The target is a STAS-like domain-containing protein from Veillonella.

Target sequence: MPLKQWRNEETVILDFSHAITATHSFLTALLADPIKILGLKSYKQIKIIGANETIRTIIDFVFDTYTN

Starting antibody Fv, numbered sequentially along each chain: VH: EVKLEESGGGLVQPGGSMKLSCAASGFFYSLIMTDWVRQSPEKGLEWVAEIISSKKRKATNYAESVKGRFTISRDDSRSVVYLQMNNLKPEDTGIYYCTGDYYEYWGQGTTLTVSS VL: DIVLTQSPASLAVSLGQRATISCRASESLKNGDIDLLNWFQQKAGQPPKFLIYAASNLYSGVPARFSGSGSGTDFSLIIHPVEEDDTAVYFCQQDKKDPDTFGGGTKLEIK

Here is the predicted structure of the unmutated complex.
């Protein structure tokens, strides 16, 4: 994950179209710190594409949990 | 499978008001970002409003053409996003779509006609 | 606002042939290493459906006969081979700069 992109206001697209499963702990480890850093901007700068319903549900909880 | 369903459209006179609803169902309705997009023959597809909603924060943004007249809101307990439209103008006429999560989910649309 | 100009406004293509639809942006859509240009398909009486994100990446479930190319200000949607089911209006859309804007659409008909 390019931490540099978060700080330079660049958009990151995370494509989950080939992911069948992902754990809550994995998605938290991936997203929590970028979300904390970006705050409200995280909703537009970290674009989640193609996640299945299970993965999207977890991602939505992670965003909801870590947005300050 | 996510489903979005718009309702509340109809015929209204200029200067009138209308409230559109977008009901979400399927998986958990916690779609973080919801947008309204309208479509008319004259202007094509036009972004109207967005709401970004978490337990701690809500943020809204509006197209310049609707600022001060339209209000987007969300009722978390009912899995519904609303668009309150006041002081309607003929140029607001169109099909209004509710969209979710970076335009991945679209409803079927509800038609608003603003005419004398 | 970023203006997206599509061409042609409409085209008719024989079954099995190639359709090319252009989208030109009034300013660069580049953001870092990616171009923030998406493509949508809208069949009669239906809402738009996602086809391509970030200029060239196929959305889940989209057939491989769809492809996207271009960068900066000039982009293309390519459909090859064209099938009867492809009769629709195609829109480009940018999310580089607020507000999000859409192209005027290109109507594709199968001869």
């Amino acid at each position: 994950m390019p931490l540099k992109q978060w700080r330079n206001e660049e958009t990151v697209i995370l494509d989950f179209s080939h992911a069948i499963t992902a754990t809550h702990s994995f998605l938290t480890a991936l997203l929590a710190d970028p979300i904390k850093i970006l705050g409200l901007k995280s909703y537009k700068q970290i674009k989640i594409i193609g996640a299945n319903e299970t993965i999207r549900t977890i991602i939505d909880f992670v965003f909801d949990t870590y947005t300050n | 499978e996510v489903k979005l369903e718009e309702s509340g459209g109809g015929l209204v006179q200029p200067g009138g008001s209308m409230k559109l609803s977008c009901a979400a169902s399927g998986f958990f309705y916690s779609l973080i970002m919801t947008d309204w997009v309208r479509q008319s023959p004259e202007k094509g597809l036009e972004w109207v409003a967005e709401i970004i909603s978490s337990k701690k924060r809500k943020a809204t943004n509006y197209a310049e053409s609707v600022k001060g007249r339209f209000t987007i809101s969300r009722d978390d307990s009912r899995s519904v996003v609303y668009l309150q439209m006041n002081n309607l103008k003929p140029e607001d006429t169109g099909i209004y779509y509710c969209t979710g999560d970076y335009y991945e989910y679209w409803g079927q649309g509800t038609t608003l006609t603003v005419s004398s | 606002d970023i203006v997206l100009t599509q061409s042609p406004a409409s085209l008719a293509v024989s079954l099995g042939q190639r359709a090319t639809i252009s989208c030109r942006a009034s300013e660069s859509l580049k953001n870092g290493d990616i171009d923030l240009l998406n493509w949508f398909q809208q069949k009669a009486g239906q809402p738009p459906k996602f086809l391509i994100y970030a200029a060239s990446n196929l959305y889940s479930g989209v057939p491989a006969r769809f492809s996207g190319s271009g960068s900066g200000t000039d982009f293309s949607l390519i459909i090859h081979p064209v099938e009867e089911d492809d009769t629709a209006v195609y829109f480009c859309q940018q999310d580089k700069k607020d507000p999000d804007t859409f192209g005027g659409g290109t109507k594709l008909e199968i001869k």

All structures and binding outcomes here are computed, and none has been measured.

The first variant combines VH S53T with VL Y53Q and S60T, and is predicted to weaken binding greatly. No reliable pose emerges. Neither serine had much contact, but VL Y53, a framework residue, lay against target I13, D15 and I49 and hydrogen-bonded to D15. Glutamine lacks the ring that covered those isoleucines, making it the likeliest cause.

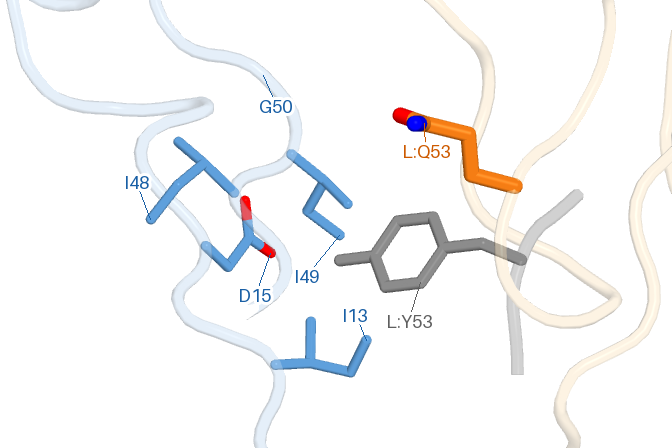
VL Y53Q near target I13, D15 and I49, with the old side chain gray, the new one orange and target residues blue. Throughout, dashed lines are the polar contacts of just the one model drawn; the text counts only contacts that most of the models share.

VH S30L with VL L36T leaves predicted binding about the same, so the starting design stays. In CDR-H1, leucine trades a hydrogen bond to target D60 for contact with D60 and F61. In CDR-L1, the smaller threonine mostly lets go of target T11. Gains and losses may cancel.

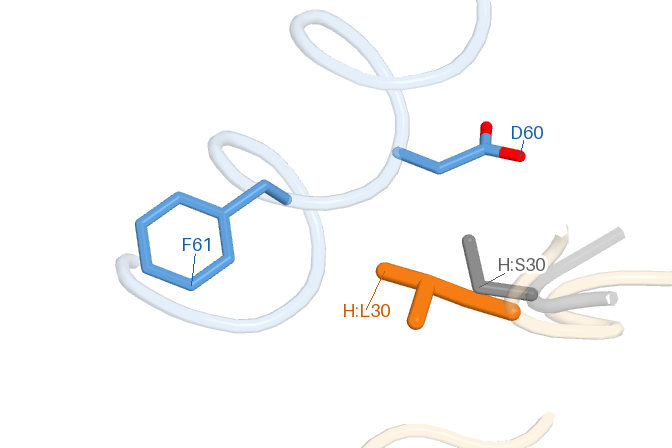
VH S30L beside target D60 and F61.

Swapping in VH I32V and K56R also makes little difference to predicted stability. Valine, one carbon shorter, keeps target Y43 and D60 but loses F63. In CDR-H2, arginine replaces a glancing contact with target T67 by a hydrogen bond to the T65 backbone. Neither swap is kept.

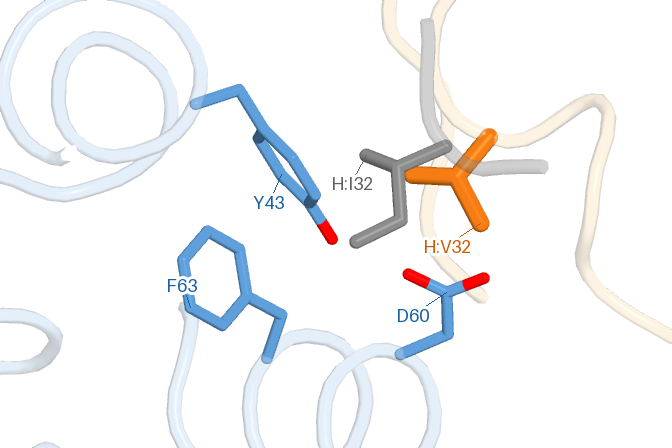
VH I32V with target Y43, D60 and F63.

VH I52V together with VL Y53S is predicted to destabilize the complex severely, and the model cannot place the antibody with confidence. VH I52 rested against target Y43 and K44, so trimming it may cost something. Serine at VL 53 is the more drastic change, retaining a hydroxyl but neither the reach nor the surface of tyrosine.

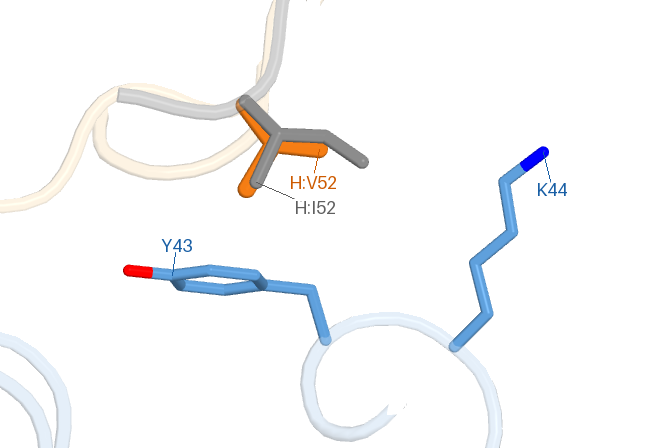
VH I52V, overlaid on the earlier design's pose, near target Y43 and K44.

With VH R57G and VL D95I, predicted binding hardly moves. Glycine gives up the arginine's hydrogen bond to the target N68 backbone and most of its contact with L40. In CDR-L3, isoleucine replaces a salt bridge to target K47 with nonpolar contact, which the long lysine side chain can offer. Neither polar link seems essential, but the swaps are not adopted.

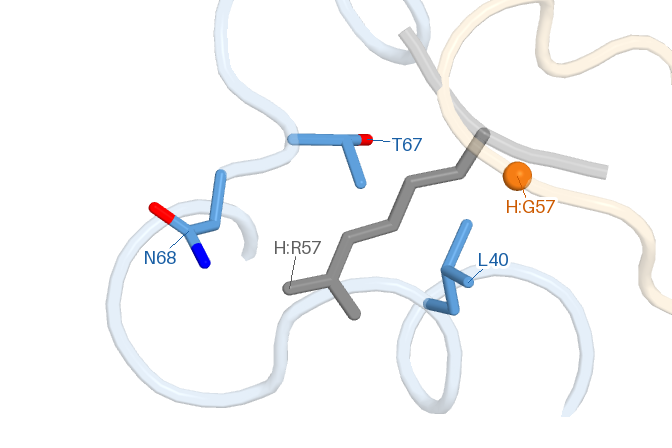
VH R57G beside target L40, T67 and N68.

The pair VH I32F and E50W is predicted to weaken binding. Phenylalanine keeps target D60 but loses Y43 and F63, suggesting that a rigid ring fits poorly where a branched aliphatic side chain sat. Tryptophan in CDR-H2 removes the salt bridge to target K44 and only grazes that lysine. Either swap could be responsible.

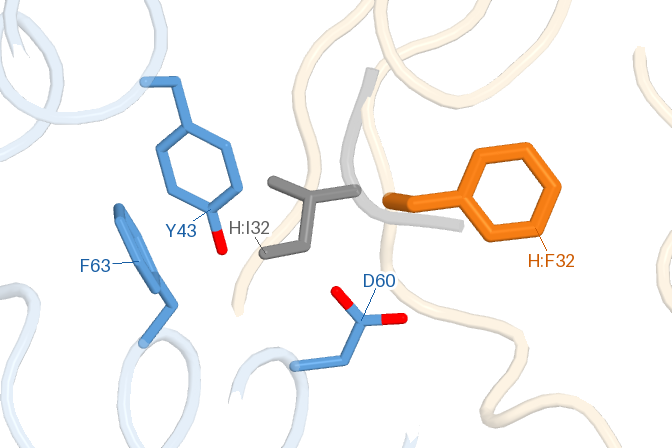
VH I32F with target Y43, D60 and F63.

Combining VH Y102G with VL L36F and Y53D is predicted to destabilize the complex sharply, leaving no dependable pose. Glycine strips CDR-H3 of the ring that lay against target K47, and phenylalanine adds bulk where leucine met target T11. Aspartate at VL 53 would put a negative charge near target D15, the tyrosine's hydrogen-bond partner. The harm may be shared.

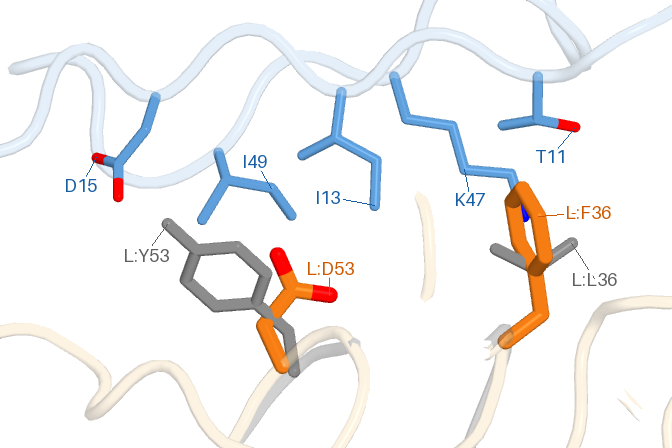
VL Y53D and L36F, overlaid on the earlier design's pose, near target T11, I13, D15 and I49.

VH S30R plus VL A54L is predicted to weaken binding. Arginine exchanges the hydrogen bond to target D60 for a salt bridge to D64. Leucine in CDR-L2 settles against target I13, while neighboring VL Y53 loses that contact. The new interactions look attractive, but the leucine may be displacing a more useful one.

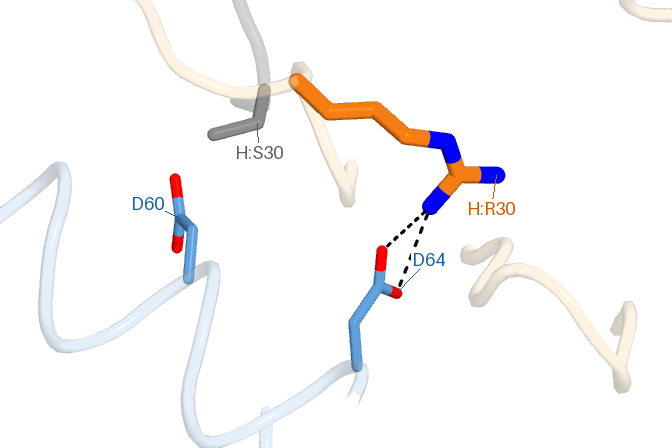
VH S30R beside target D60 and D64.

VH K55T and Y102W together are predicted to strengthen binding, and this variant becomes the best design so far. Threonine in CDR-H2 keeps the backbone hydrogen bond to target D64 and adds one from its hydroxyl, a good partner for a carboxylate. Tryptophan lies against target K47 as tyrosine did, with a broader ring. Their contributions cannot be separated.

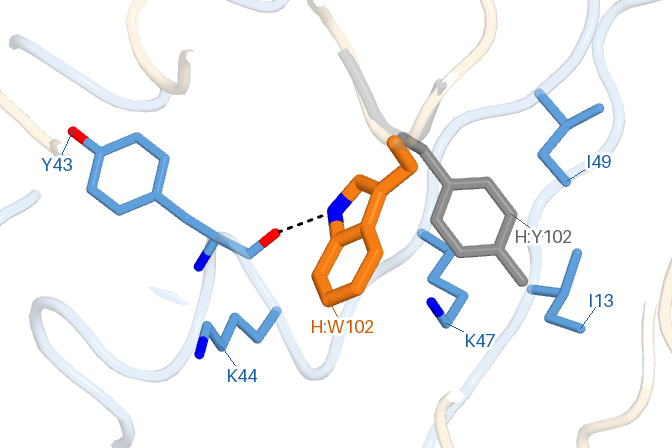
VH Y102W among target Y43, K44, K47 and I49.

On that background, VH L27F's reverse is not at issue: the swaps are VH F27L, VH Y29K and VL N31S, and they are predicted to stabilize the complex. All are carried forward. VH L27 makes a backbone hydrogen bond to target E53, while VH K29 abandons the tyrosine's contacts with target D60, F61 and D64. VL S31 keeps the hydrogen bond to the target T11 backbone but releases E9 and E10. The contacts do not readily explain the gain, though lysine's charge may suit the acidic surface nearby.

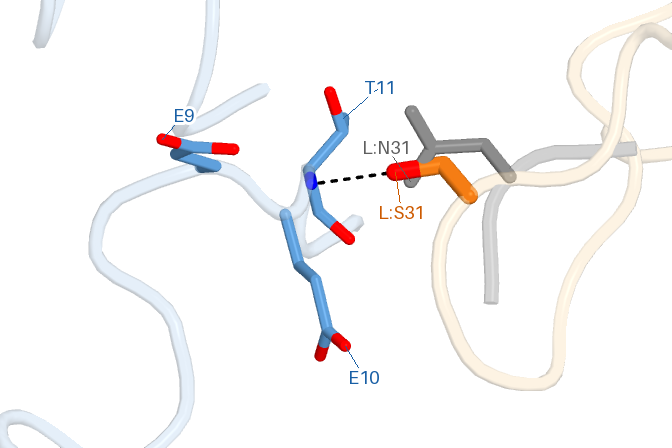
VL N31S beside target E9, E10 and T11.

VH M33L with W102N has no clear effect on predicted binding, and is not kept. In the best design so far, VH W102 hydrogen-bonds to the target Y43 backbone and nestles among Y43, K47, I48 and F63. Asparagine only skims this area, while leucine in CDR-H1 gains closer contact with Y43. That may compensate, so the large ring appears replaceable in this setting.

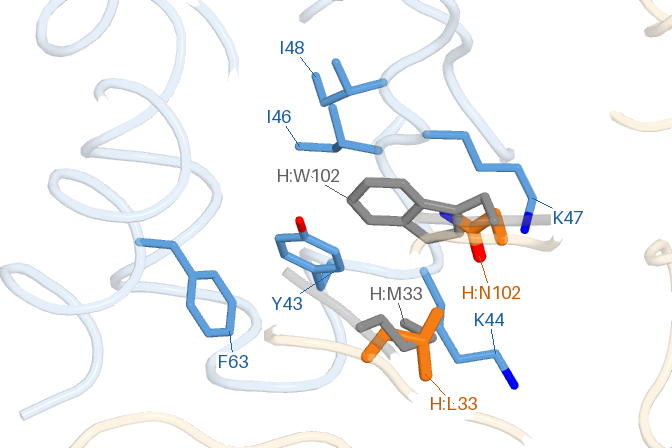
VH W102N and M33L with target Y43, K44, K47, I48 and F63.

Predicted stability is likewise little changed by VH F28K and VL S60E, and neither is retained. Lysine in CDR-H1 loses the ring's contact with target E53 and just brushes T57. Glutamate in CDR-L2 reaches target S17 more fully than serine did. These positions seem to tolerate charge.

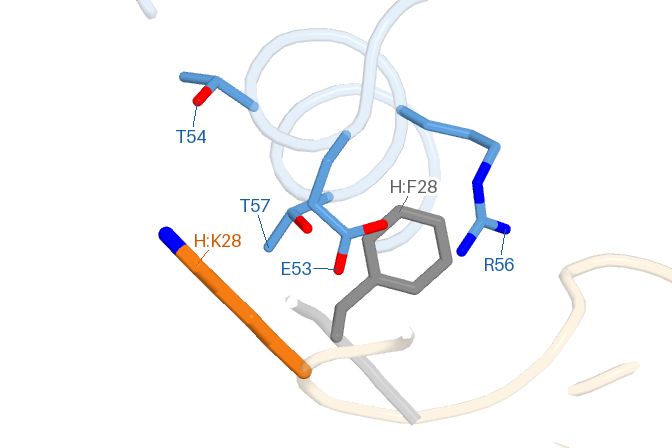
VH F28K near target E53, R56 and T57.

A variant carrying VH G26R, VH S54E and VL Y53K is predicted to weaken binding drastically. Arginine gains a salt bridge to target E53, but glutamate replaces a hydrogen bond to target D64 with a like-charge encounter. Lysine at VL 53 retains only target I49, losing I13 and D15 despite a charge that could complement D15. Repulsion and the missing ring probably outweigh the new bridge.

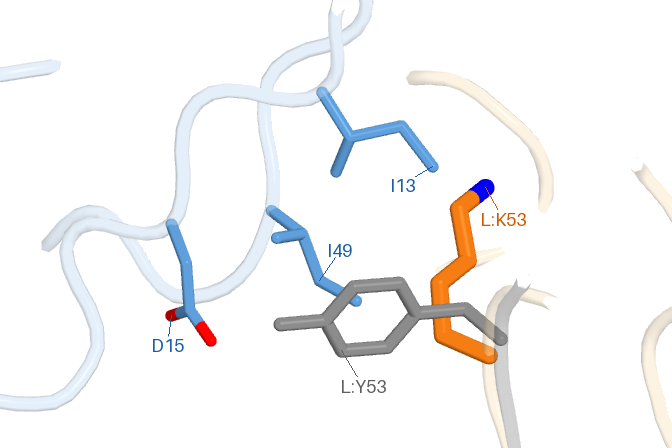
VL Y53K with target I13, D15 and I49.

VL G32Y and S60P are predicted to destabilize the complex. Tyrosine in CDR-L1 adds contact with target R7 and E10, and proline sits against target S17, so lost contacts do not explain the result. Removing a glycine and introducing a proline both restrict the backbone, which may strain these loops.

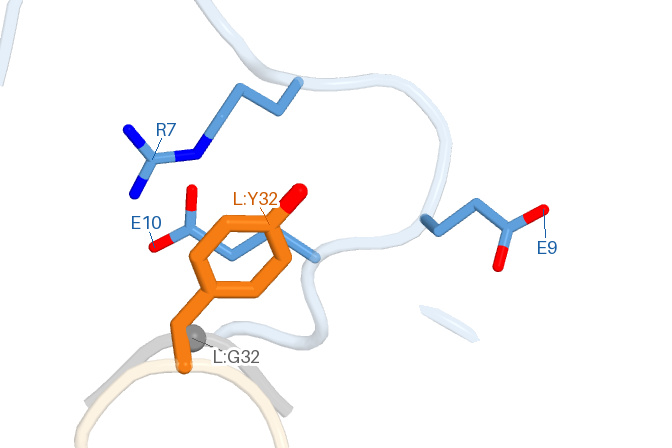
VL G32Y near target R7, E9 and E10.

The CDR-H2 swaps VH S54N and K58R are predicted to strengthen binding, and both join the best design so far. Serine hydrogen-bonded only to target D64. Asparagine's amide reaches both D64 and Y43, and also rests against Y43. Position 58 has no lasting target contact with either side chain, so asparagine is the more plausible source, though it is not tested alone.

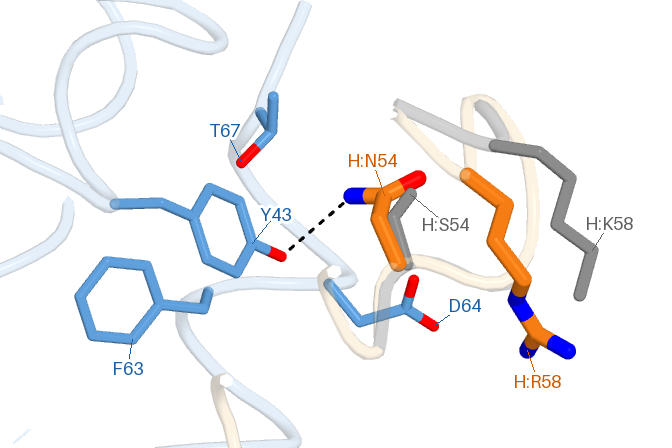
VH S54N and K58R with target Y43, F63, D64 and T67.

VH L27F and VL S31N restore two starting residues and leave predicted binding essentially unchanged, so the best design so far stands. Either residue at VH 27 makes only marginal contact with target E53. Asparagine keeps the hydrogen bond to the target T11 backbone and adds contact with E10 and T11. This indifference hints that VH Y29K mattered most in the earlier trio, although the background has since changed.

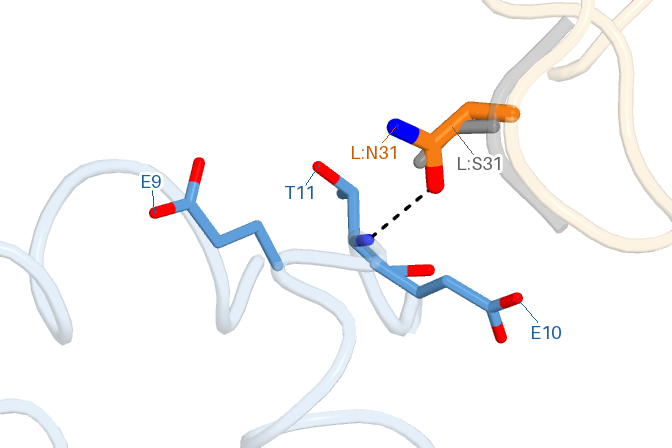
VL S31N beside target E9, E10 and T11.

The best design overall carries VH F27L, Y29K, S54N, K55T, K58R and Y102W, plus VL N31S. It is predicted to bind far more strongly than the start, with a confidently modelled interface.

Final design: VH: EVKLEESGGGLVQPGGSMKLSCAASGLFKSLIMTDWVRQSPEKGLEWVAEIISNTKRRATNYAESVKGRFTISRDDSRSVVYLQMNNLKPEDTGIYYCTGDWYEYWGQGTTLTVSS VL: DIVLTQSPASLAVSLGQRATISCRASESLKSGDIDLLNWFQQKAGQPPKFLIYAASNLYSGVPARFSGSGSGTDFSLIIHPVEEDDTAVYFCQQDKKDPDTFGGGTKLEIK

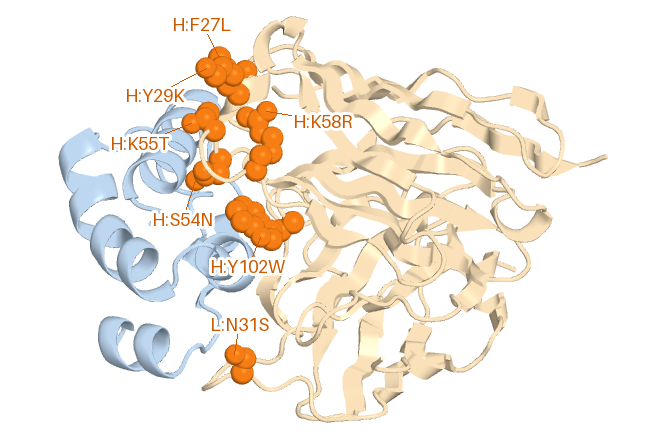
The final complex, with the target pale blue, the binder pale orange and side chains that differ from the start as orange spheres.

The predictions favor tyrosine at VL 53, covering target I13 and I49 while hydrogen-bonding to D15. Every variant replacing it is predicted to bind far more weakly, although each includes other swaps. At the target helix bearing D60, F63 and D64, they favor a branched aliphatic residue at VH 32 and compact, neutral hydrogen-bond donors at VH 54 and 55. Tryptophan at VH 102 suits the patch around target Y43, K47, I48 and F63 without appearing indispensable.

Acidic residues meet the target's basic ones in the final model: VH E50 and VL D98 pair with K44, VH D101 and E104 with R56, and VL D95 with K47. Of these, only VL D95 is shown to tolerate a swap, and most are untested.

The predictions argue against negative charge beside target D15 or D64, large rings at VH 32 and 50 together, crowding VL Y53, and restricting the VL loops at positions 32 and 60 together. An extra salt bridge or more contact does not by itself ensure stronger predicted binding.